# Side-chain replacements in a minibinder for UPF0237 protein JHK64_04720

The target was the bacterial UPF0237 protein JHK64_04720.

Target sequence: MKAIVTVIGKDRTGIVAKVATKIADLNLNIDDISQTVLDDFFTMMMVVSSSKQMDFALLRQELSDYGKEINVSIKIQSTTIFESMHHL

Starting binder sequence: SEANKLPKSRVISIATKILLADSAGEIFRIIDENLNDEQSRILRRELRRLAARYRSERSPARRAVRIKRDLVRALARYFLAN

Modelled complex:
């Protein structure tokens, strides 16, 4: 199963490492990382996967709480968006 | 055009909404609701071009990520004021 983790905050050193460590602690693989900086704002999207079924309610809460701890916004979304993007 | 420029806070707000959108329909609504007619026309054309550009990407998740990333970069390129 796959999902997209989105991180948005100020451009700060170490955020990639911190979030990647949290993802590993949640027993998820990082399959792809894409980031861009908009002036002084940092945006990053990670494609994450698990061989097991994902508990999105738990993951959403854990990542949201961790984002608050490190002063960034972290969201996790199912891959449903890519099906609608297919028909553009 | 200088008439199409937006302050940084507006660009970041729109970019954030795009990055967190759950469907292409939601992205079109974000564009239409947050941009004037000319800006919307420009960014809608970019979205269609990016969807075509990444059509061969076999991972749907990677395709969504790359489209969103490049759309947000285009938003800033066209509309971010100095």
């Amino acid at each position: 199963m796959k999902a997209i983790v989105t991180v948005i905050g100020k451009d700060r050193t170490g955020i990639v490492a911190k979030v990647a460590t949290k993802i590993a602690d949640l027993n998820l693989n990082i399959d792809d990382i894409s980031q861009t900086v908009l002036d002084d704002f940092f945006t990053m999207m990670m494609v994450v996967s698990s061989s097991k079924q994902m508990d999105f309610a738990l993951l959403r809460q854990e990542l949201s709480d961790y984002g608050k701890e490190i002063n960034v916004s972290i969201k996790i979304q199912s891959t449903t968006i890519f099906e609608s993007m297919h028909h553009l | 055009s200088e008439a199409n420029k937006l302050p940084k806070s507006r660009v970041i707000s729109i970019a954030t909404k795009i990055l967190l959108a759950d469907s292409a329909g939601e992205i079109f609504r974000i564009i239409d609701e947050n941009l004037n007619d000319e800006q919307s026309r420009i960014l809608r054309r970019e979205l269609r071009r990016l969807a075509a550009r990444y059509r061969s990407e076999r991972s749907p998740a990677r395709r969504a990520v790359r489209i969103k990333r490049d759309l947000v970069r285009a938003l800033a390129r066209y509309f971010l004021a100095n």

All structures here were computed, and every binding effect is a prediction rather than a measurement.

## Trial 1

The binder received two replacements: serine 23 to leucine, in a loop grazing target Ile81 and Ser84, and arginine 62 to proline, in helix 4 against target Asp32. Predicted affinity was far lower, and no reliable complex emerged. Proline may have distorted the helix, although either replacement could have been responsible.

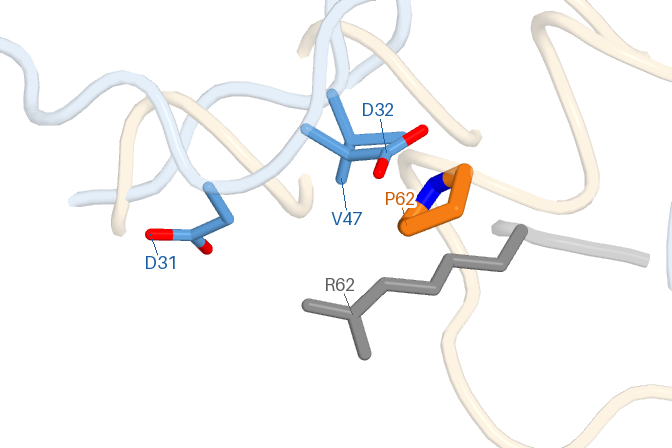
Arginine 62 to proline, overlaid on the earlier pose, with the old side chain gray, the new orange, and target Asp31, Asp32 and Val47 blue. The close-ups each come from a single predicted structure, whose polar contacts are dashed; only those that persist from model to model count as bonds in the text.

## Trial 2

Binder phenylalanine 28 to aspartate removed a helix 2 ring that rested on target Leu88. Predicted affinity hardly moved, and the starting design was retained. The aspartate found no lasting partner, suggesting that the ring's contact had contributed little.

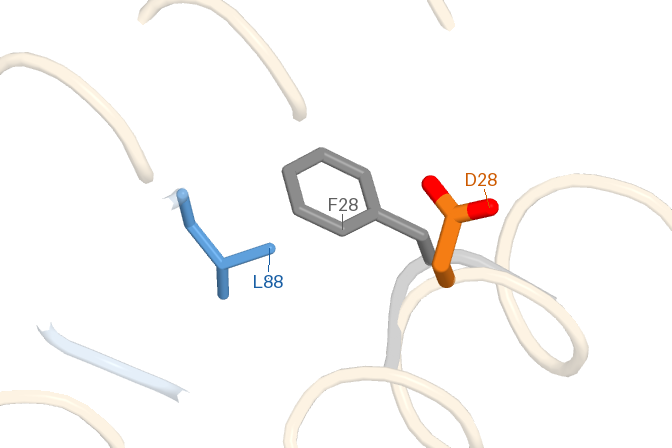
Phenylalanine 28 to aspartate, near target Leu88.

## Trial 3

Binder leucine 75 to methionine altered a helix 4 residue without steady target contact. The variant was equivalent by the score and was set aside. Methionine, similarly hydrophobic, did not engage the target either.

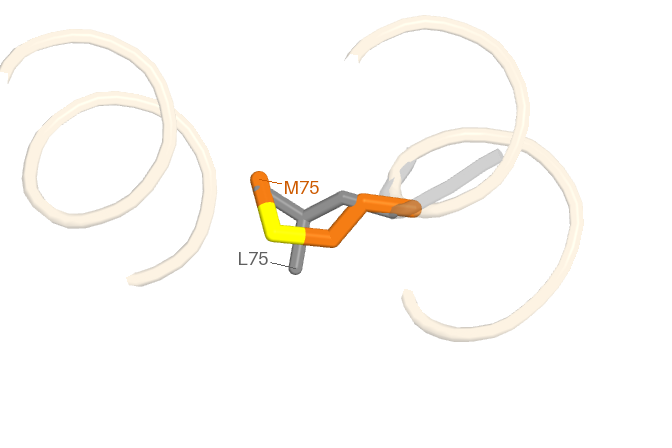
Leucine 75 to methionine, with no target residue close enough to draw.

## Trial 4

Binder leucine 19 to phenylalanine was paired with leucine 47 to arginine. Leu19, in helix 1, lay on target strand residues Ile8, Thr43 and Met45; Leu47, in helix 3, met target Leu88.

The variant was a much poorer predicted binder. Phe19 traded Ile8 for Thr36, Arg47 only skimmed the target's end, and binder Thr16, Ala24 and Ala51 lost packing. Bulk at one hydrophobic contact and charge at another may both have hurt.

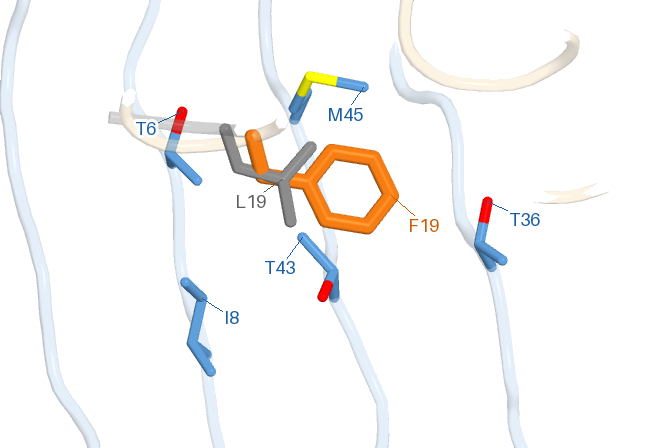
Leucine 19 to phenylalanine, among target Ile8, Thr36, Thr43 and Met45.

## Trial 5

Binder leucine 20 to glutamate came with alanine 61 to glycine. Leu20 touched target Thr6, Ile8 and Lys75 and hydrogen-bonded through its backbone to Gln77; Ala61 touched target Val47.

The pair was expected to leave affinity unchanged and was not kept. Gly61 made only faint contact. Glu20 lost Thr6 but preserved the rest, including the backbone bond, which may explain the tolerance.

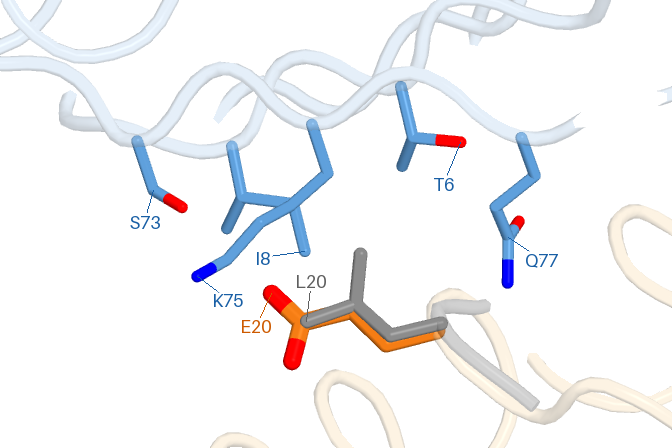
Leucine 20 to glutamate, near target Thr6, Ile8, Lys75 and Gln77.

## Trial 6

Binder leucine 19 to phenylalanine was tried alone, at the contact with target Ile8, Thr43 and Met45. It was inferior by the score. The ring again lost Ile8, and binder Leu20 lost target Thr6, although helix 2 gained packing on target Phe82. A rigid ring probably fitted this strand surface less well than leucine. The steeper fall in trial 4 suggested an added cost from Arg47.

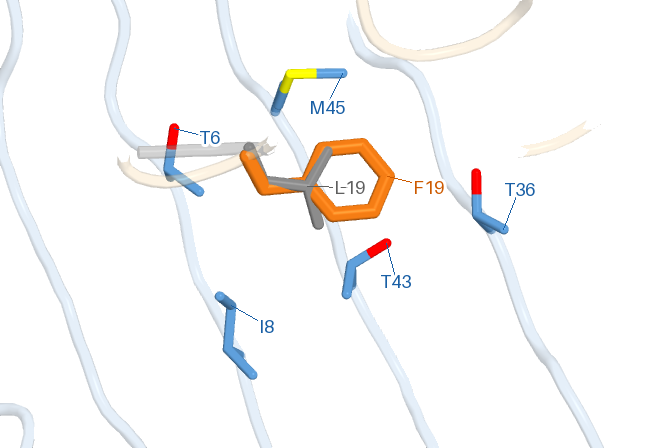
Leucine 19 to phenylalanine alone, among target Ile8, Thr43 and Met45.

## Trial 7

Aspartate 22 to tyrosine and serine 23 to leucine changed adjacent binder loop residues. Asp22 hydrogen-bonded to target Gln77, while Ser23 brushed target Ile81 and Ser84.

Predicted affinity was much lower, with no dependable binding arrangement. Leu23 was shared with trial 1, hinting that this loop had little room for a larger hydrophobic residue, but it was never tested alone.

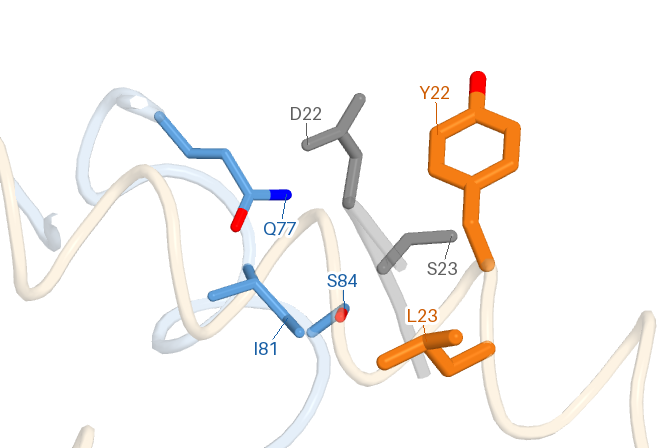
Aspartate 22 to tyrosine and serine 23 to leucine, overlaid on the earlier pose near target Gln77, Ile81 and Ser84.

## Trial 8

In binder helix 4, alanine 61 to asparagine and valine 72 to serine affected contacts with target Val47 and Leu38, respectively. The pair was expected to reduce affinity. Asn61 additionally reached target Ile4 and Thr79, but Ser72 scarcely met Leu38. Placing polar groups against hydrophobic residues may have outweighed the extra contact.

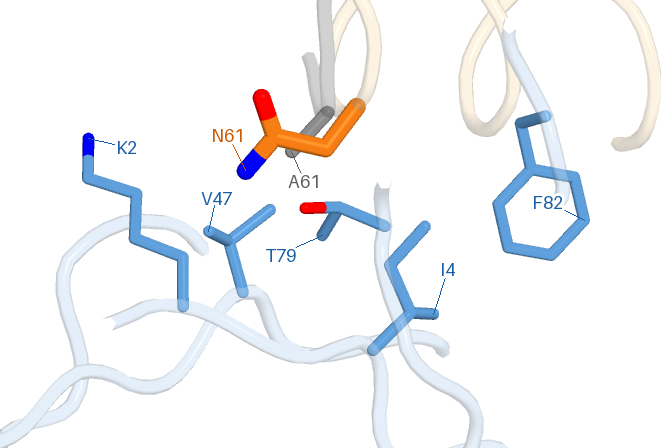
Alanine 61 to asparagine, near target Ile4, Val47 and Thr79.

## Trial 9

Binder isoleucine 67 to valine accompanied arginine 69 to glutamate. Ile67 rested on target Met85, and Arg69 hydrogen-bonded to target Ser34.

This made a poorer predicted binder. Val67 held its contact, whereas Glu69 lay against target Ser34 and Met45 without the hydrogen bond. A carboxylate beside methionine may have been unfavorable, though the shorter valine could also have mattered.

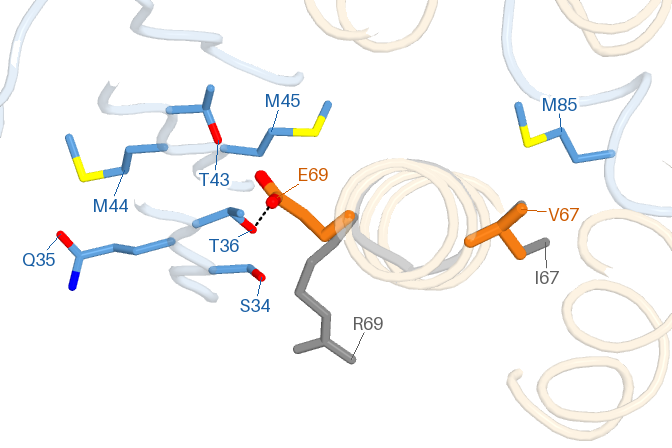
Arginine 69 to glutamate and isoleucine 67 to valine, near target Ser34, Met45 and Met85.

## Trial 10

Binder leucine 19 to methionine and valine 65 to glycine changed two neighbors of target Met45. Leu19 also touched target Ile8 and Thr43, and Val65 target Ile4.

Predicted affinity was lower. Met19 exchanged Ile8 for Thr6, and Gly65 gave up most of valine's packing. Glycine plausibly left a gap and loosened helix 4, but its effect was not isolated.

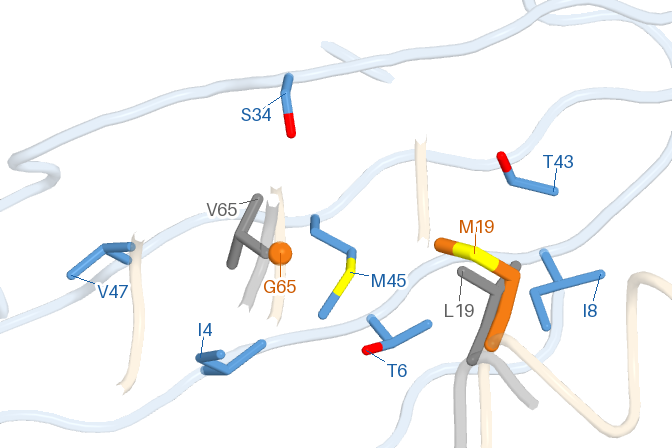
Leucine 19 to methionine and valine 65 to glycine, near target Ile4, Thr6, Ile8 and Met45.

## Trial 11

Binder alanine 24 to histidine was combined with valine 65 to asparagine. Ala24 touched target Ser84 and Leu88, with a backbone hydrogen bond to Ser84; Val65 covered target Ile4 and Met45.

The variant was comparable by the score and was not adopted. His24 met target Phe82 and Met85 instead. Asn65 kept both of valine's partners, suggesting that filling this space mattered more than strict hydrophobicity.

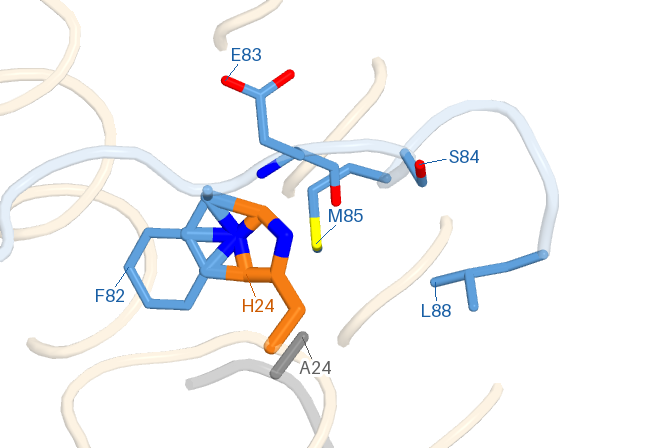
Alanine 24 to histidine, near target Phe82, Ser84 and Met85.

## Trial 12

In binder helix 1, isoleucine 12 to valine shortened a residue on target Phe41, and alanine 15 to phenylalanine enlarged one grazing target Leu38. Predicted affinity stayed level, so neither was kept. Val12 retained Phe41, and Phe15 spread over target Thr36, Leu38 and Thr43. Contacts lost by binder Lys68, Arg69 and Val72 may have offset this.

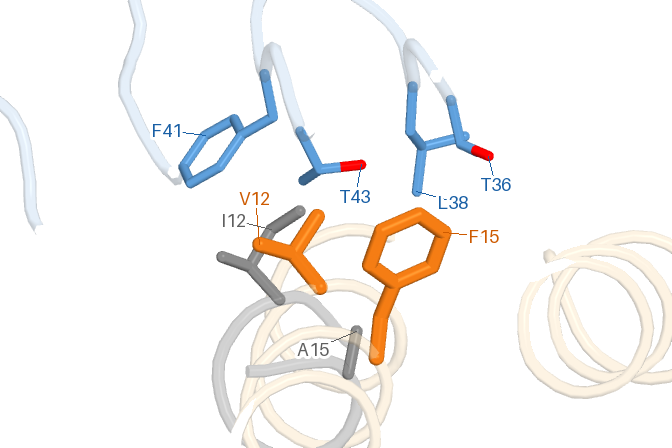
Alanine 15 to phenylalanine and isoleucine 12 to valine, near target Thr36, Leu38, Phe41 and Thr43.

## Trial 13

Binder serine 9 to glutamate changed a helix 1 residue with no persistent target contact. Predicted affinity was higher, and this became the best design so far. Glu9 had no steady partner either, so contacts did not explain the gain; glutamate's greater helix propensity was one possibility.

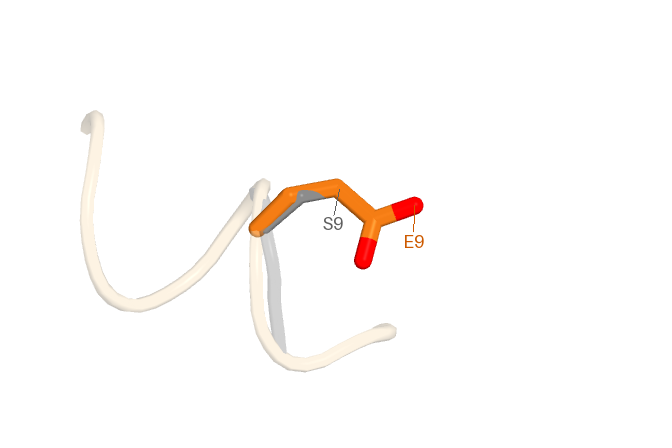
Serine 9 to glutamate, with no target residue close enough to draw.

## Trial 14

On the Glu9 binder, isoleucine 12 to tyrosine joined phenylalanine 28 to aspartate. The old residues touched target Phe41 and Leu88, respectively.

The variant was a better predicted binder, and both replacements were carried forward. Tyr12 lay against target Leu38 and Phe41 and hydrogen-bonded to the Leu38 backbone, although binder Lys8 lost its salt bridge to target Asp40. Asp28 lacked steady contact and had been neutral in trial 2, so tyrosine, offering both a ring and a hydroxyl, probably supplied the gain.

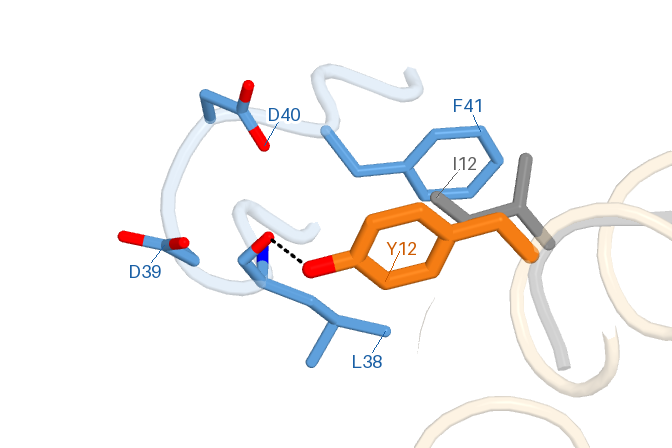
Isoleucine 12 to tyrosine, beside target Leu38, Asp39, Asp40 and Phe41.

## Trial 15

Binder serine 59 to aspartate and proline 60 to glutamate placed acids at the start of helix 4. Ser59 had no stable partner, and Pro60 just reached target Phe82.

By the score, the variant only matched the best design so far, which was retained. Asp59 formed a salt bridge with target Lys2, and Glu60 met target Glu83. Repulsion between the glutamates might have canceled any benefit.

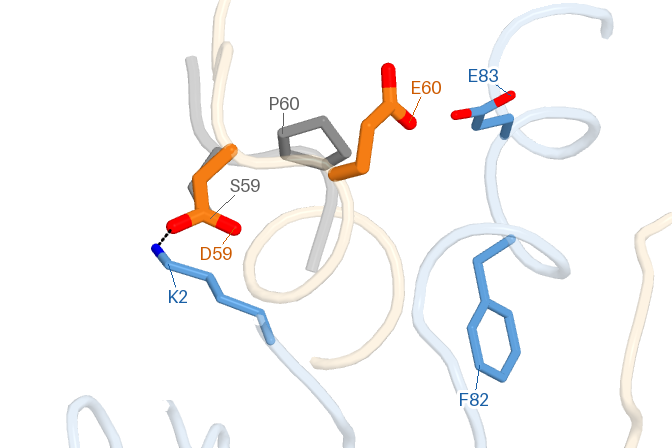
Proline 60 to glutamate and serine 59 to aspartate, near target Lys2, Phe82 and Glu83.

## Trial 16

Binder serine 59 to aspartate returned with tyrosine 78 to histidine; neither old residue steadily touched the target. No real change in affinity was predicted, and neither was kept. His78 stayed unengaged, while Asp59 again paired with target Lys2. Two neutral results suggested that this bridge added little, perhaps because water competed for both charges.

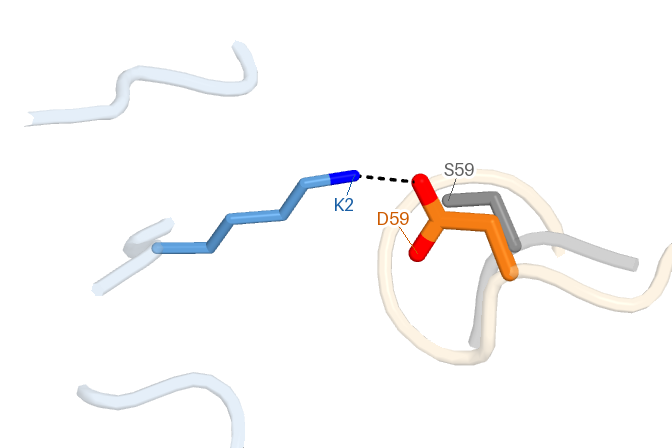
Serine 59 to aspartate, near target Lys2.

## Trial 17

Binder alanine 24 to leucine enlarged a residue that touched target Leu88 and bonded through its backbone to Ser84. The variant was an equally good predicted binder and was not adopted. Leu24 kept Leu88 but lost the bond, and binder Ile27 and Ile67 left target Met85. The bulk apparently rearranged packing without improving it.

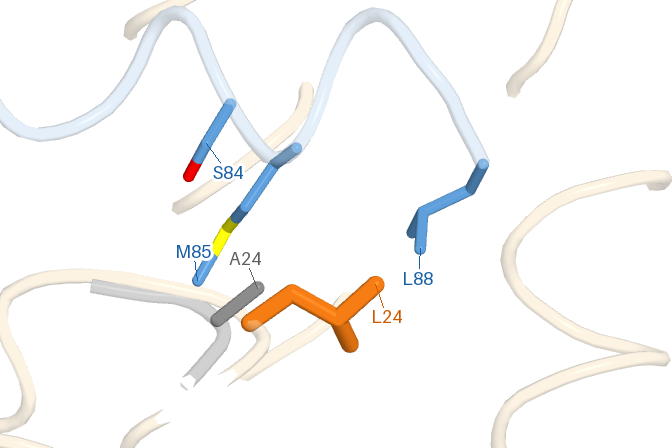
Alanine 24 to leucine, near target Ser84, Met85 and Leu88.

## Trial 18

Binder valine 11 to leucine was paired with alanine 76 to glycine. Val11 had no regular target contact, while Ala76 rested on target Leu38.

The pair was expected to enhance affinity and was kept. Both new residues only brushed Leu38. Binder Lys8 regained target Asp40, Tyr12 hydrogen-bonded to target Asp39, and Leu19 shifted from target Thr43 and Met45 to Phe41. Helix 1 may have settled better against the acidic loop, but neither replacement could be credited alone.

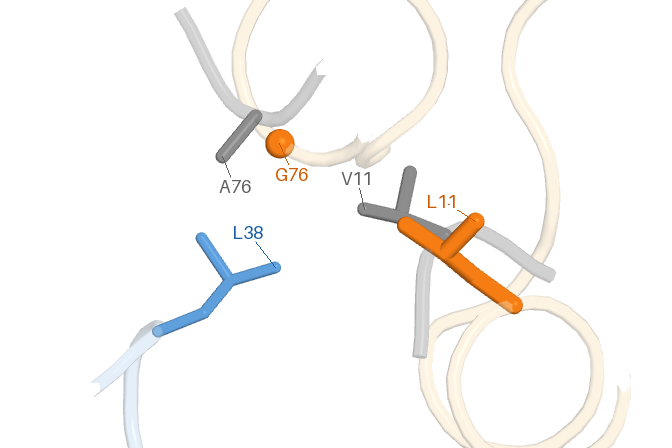
Alanine 76 to glycine and valine 11 to leucine, near target Leu38.

## What the target favors

The best design overall carried Glu9, Leu11, Tyr12, Asp28 and Gly76 and was a far better predicted binder than the start.

Final binder sequence: SEANKLPKERLYSIATKILLADSAGEIDRIIDENLNDEQSRILRRELRRLAARYRSERSPARRAVRIKRDLVRALGRYFLAN

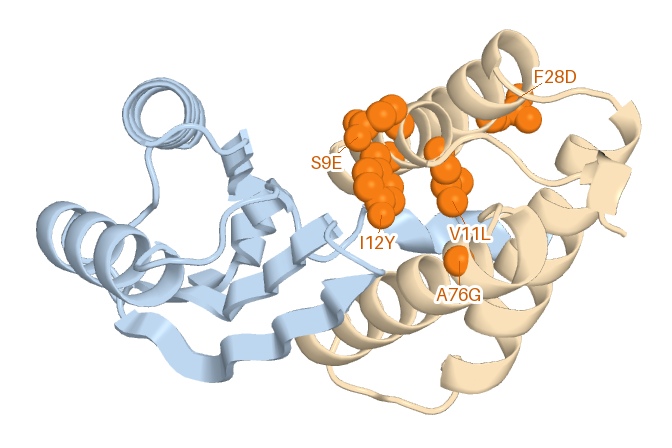
The final complex, with the target pale blue, the binder pale orange and the changed side chains as orange spheres.

The predictions favored a binder helix 1 suited to the target's mixed surface: tyrosine at 12 against Leu38 and Phe41, lysine at 8 facing Asp39 and Asp40, and leucine at 19 on Ile8. Glutamate was favored at 9 and paired with target Lys10 in the final model.

Binder residues 19 to 21 made backbone hydrogen bonds to target Gln77. Position 65 appeared to need a side chain covering target Ile4 and Met45, while hydrophobic Ile27, Leu47 and Ile67 engaged the target's helix around Phe82 and Met85.

The predictions disfavored phenylalanine at binder position 19. Less certainly, because they came in pairs, they argued against bulky residues at 22 and 23, arginine at 47, proline at 62, glycine at 65, glutamate at 69 and serine at 72. Additional contacts alone did not reliably raise predicted affinity.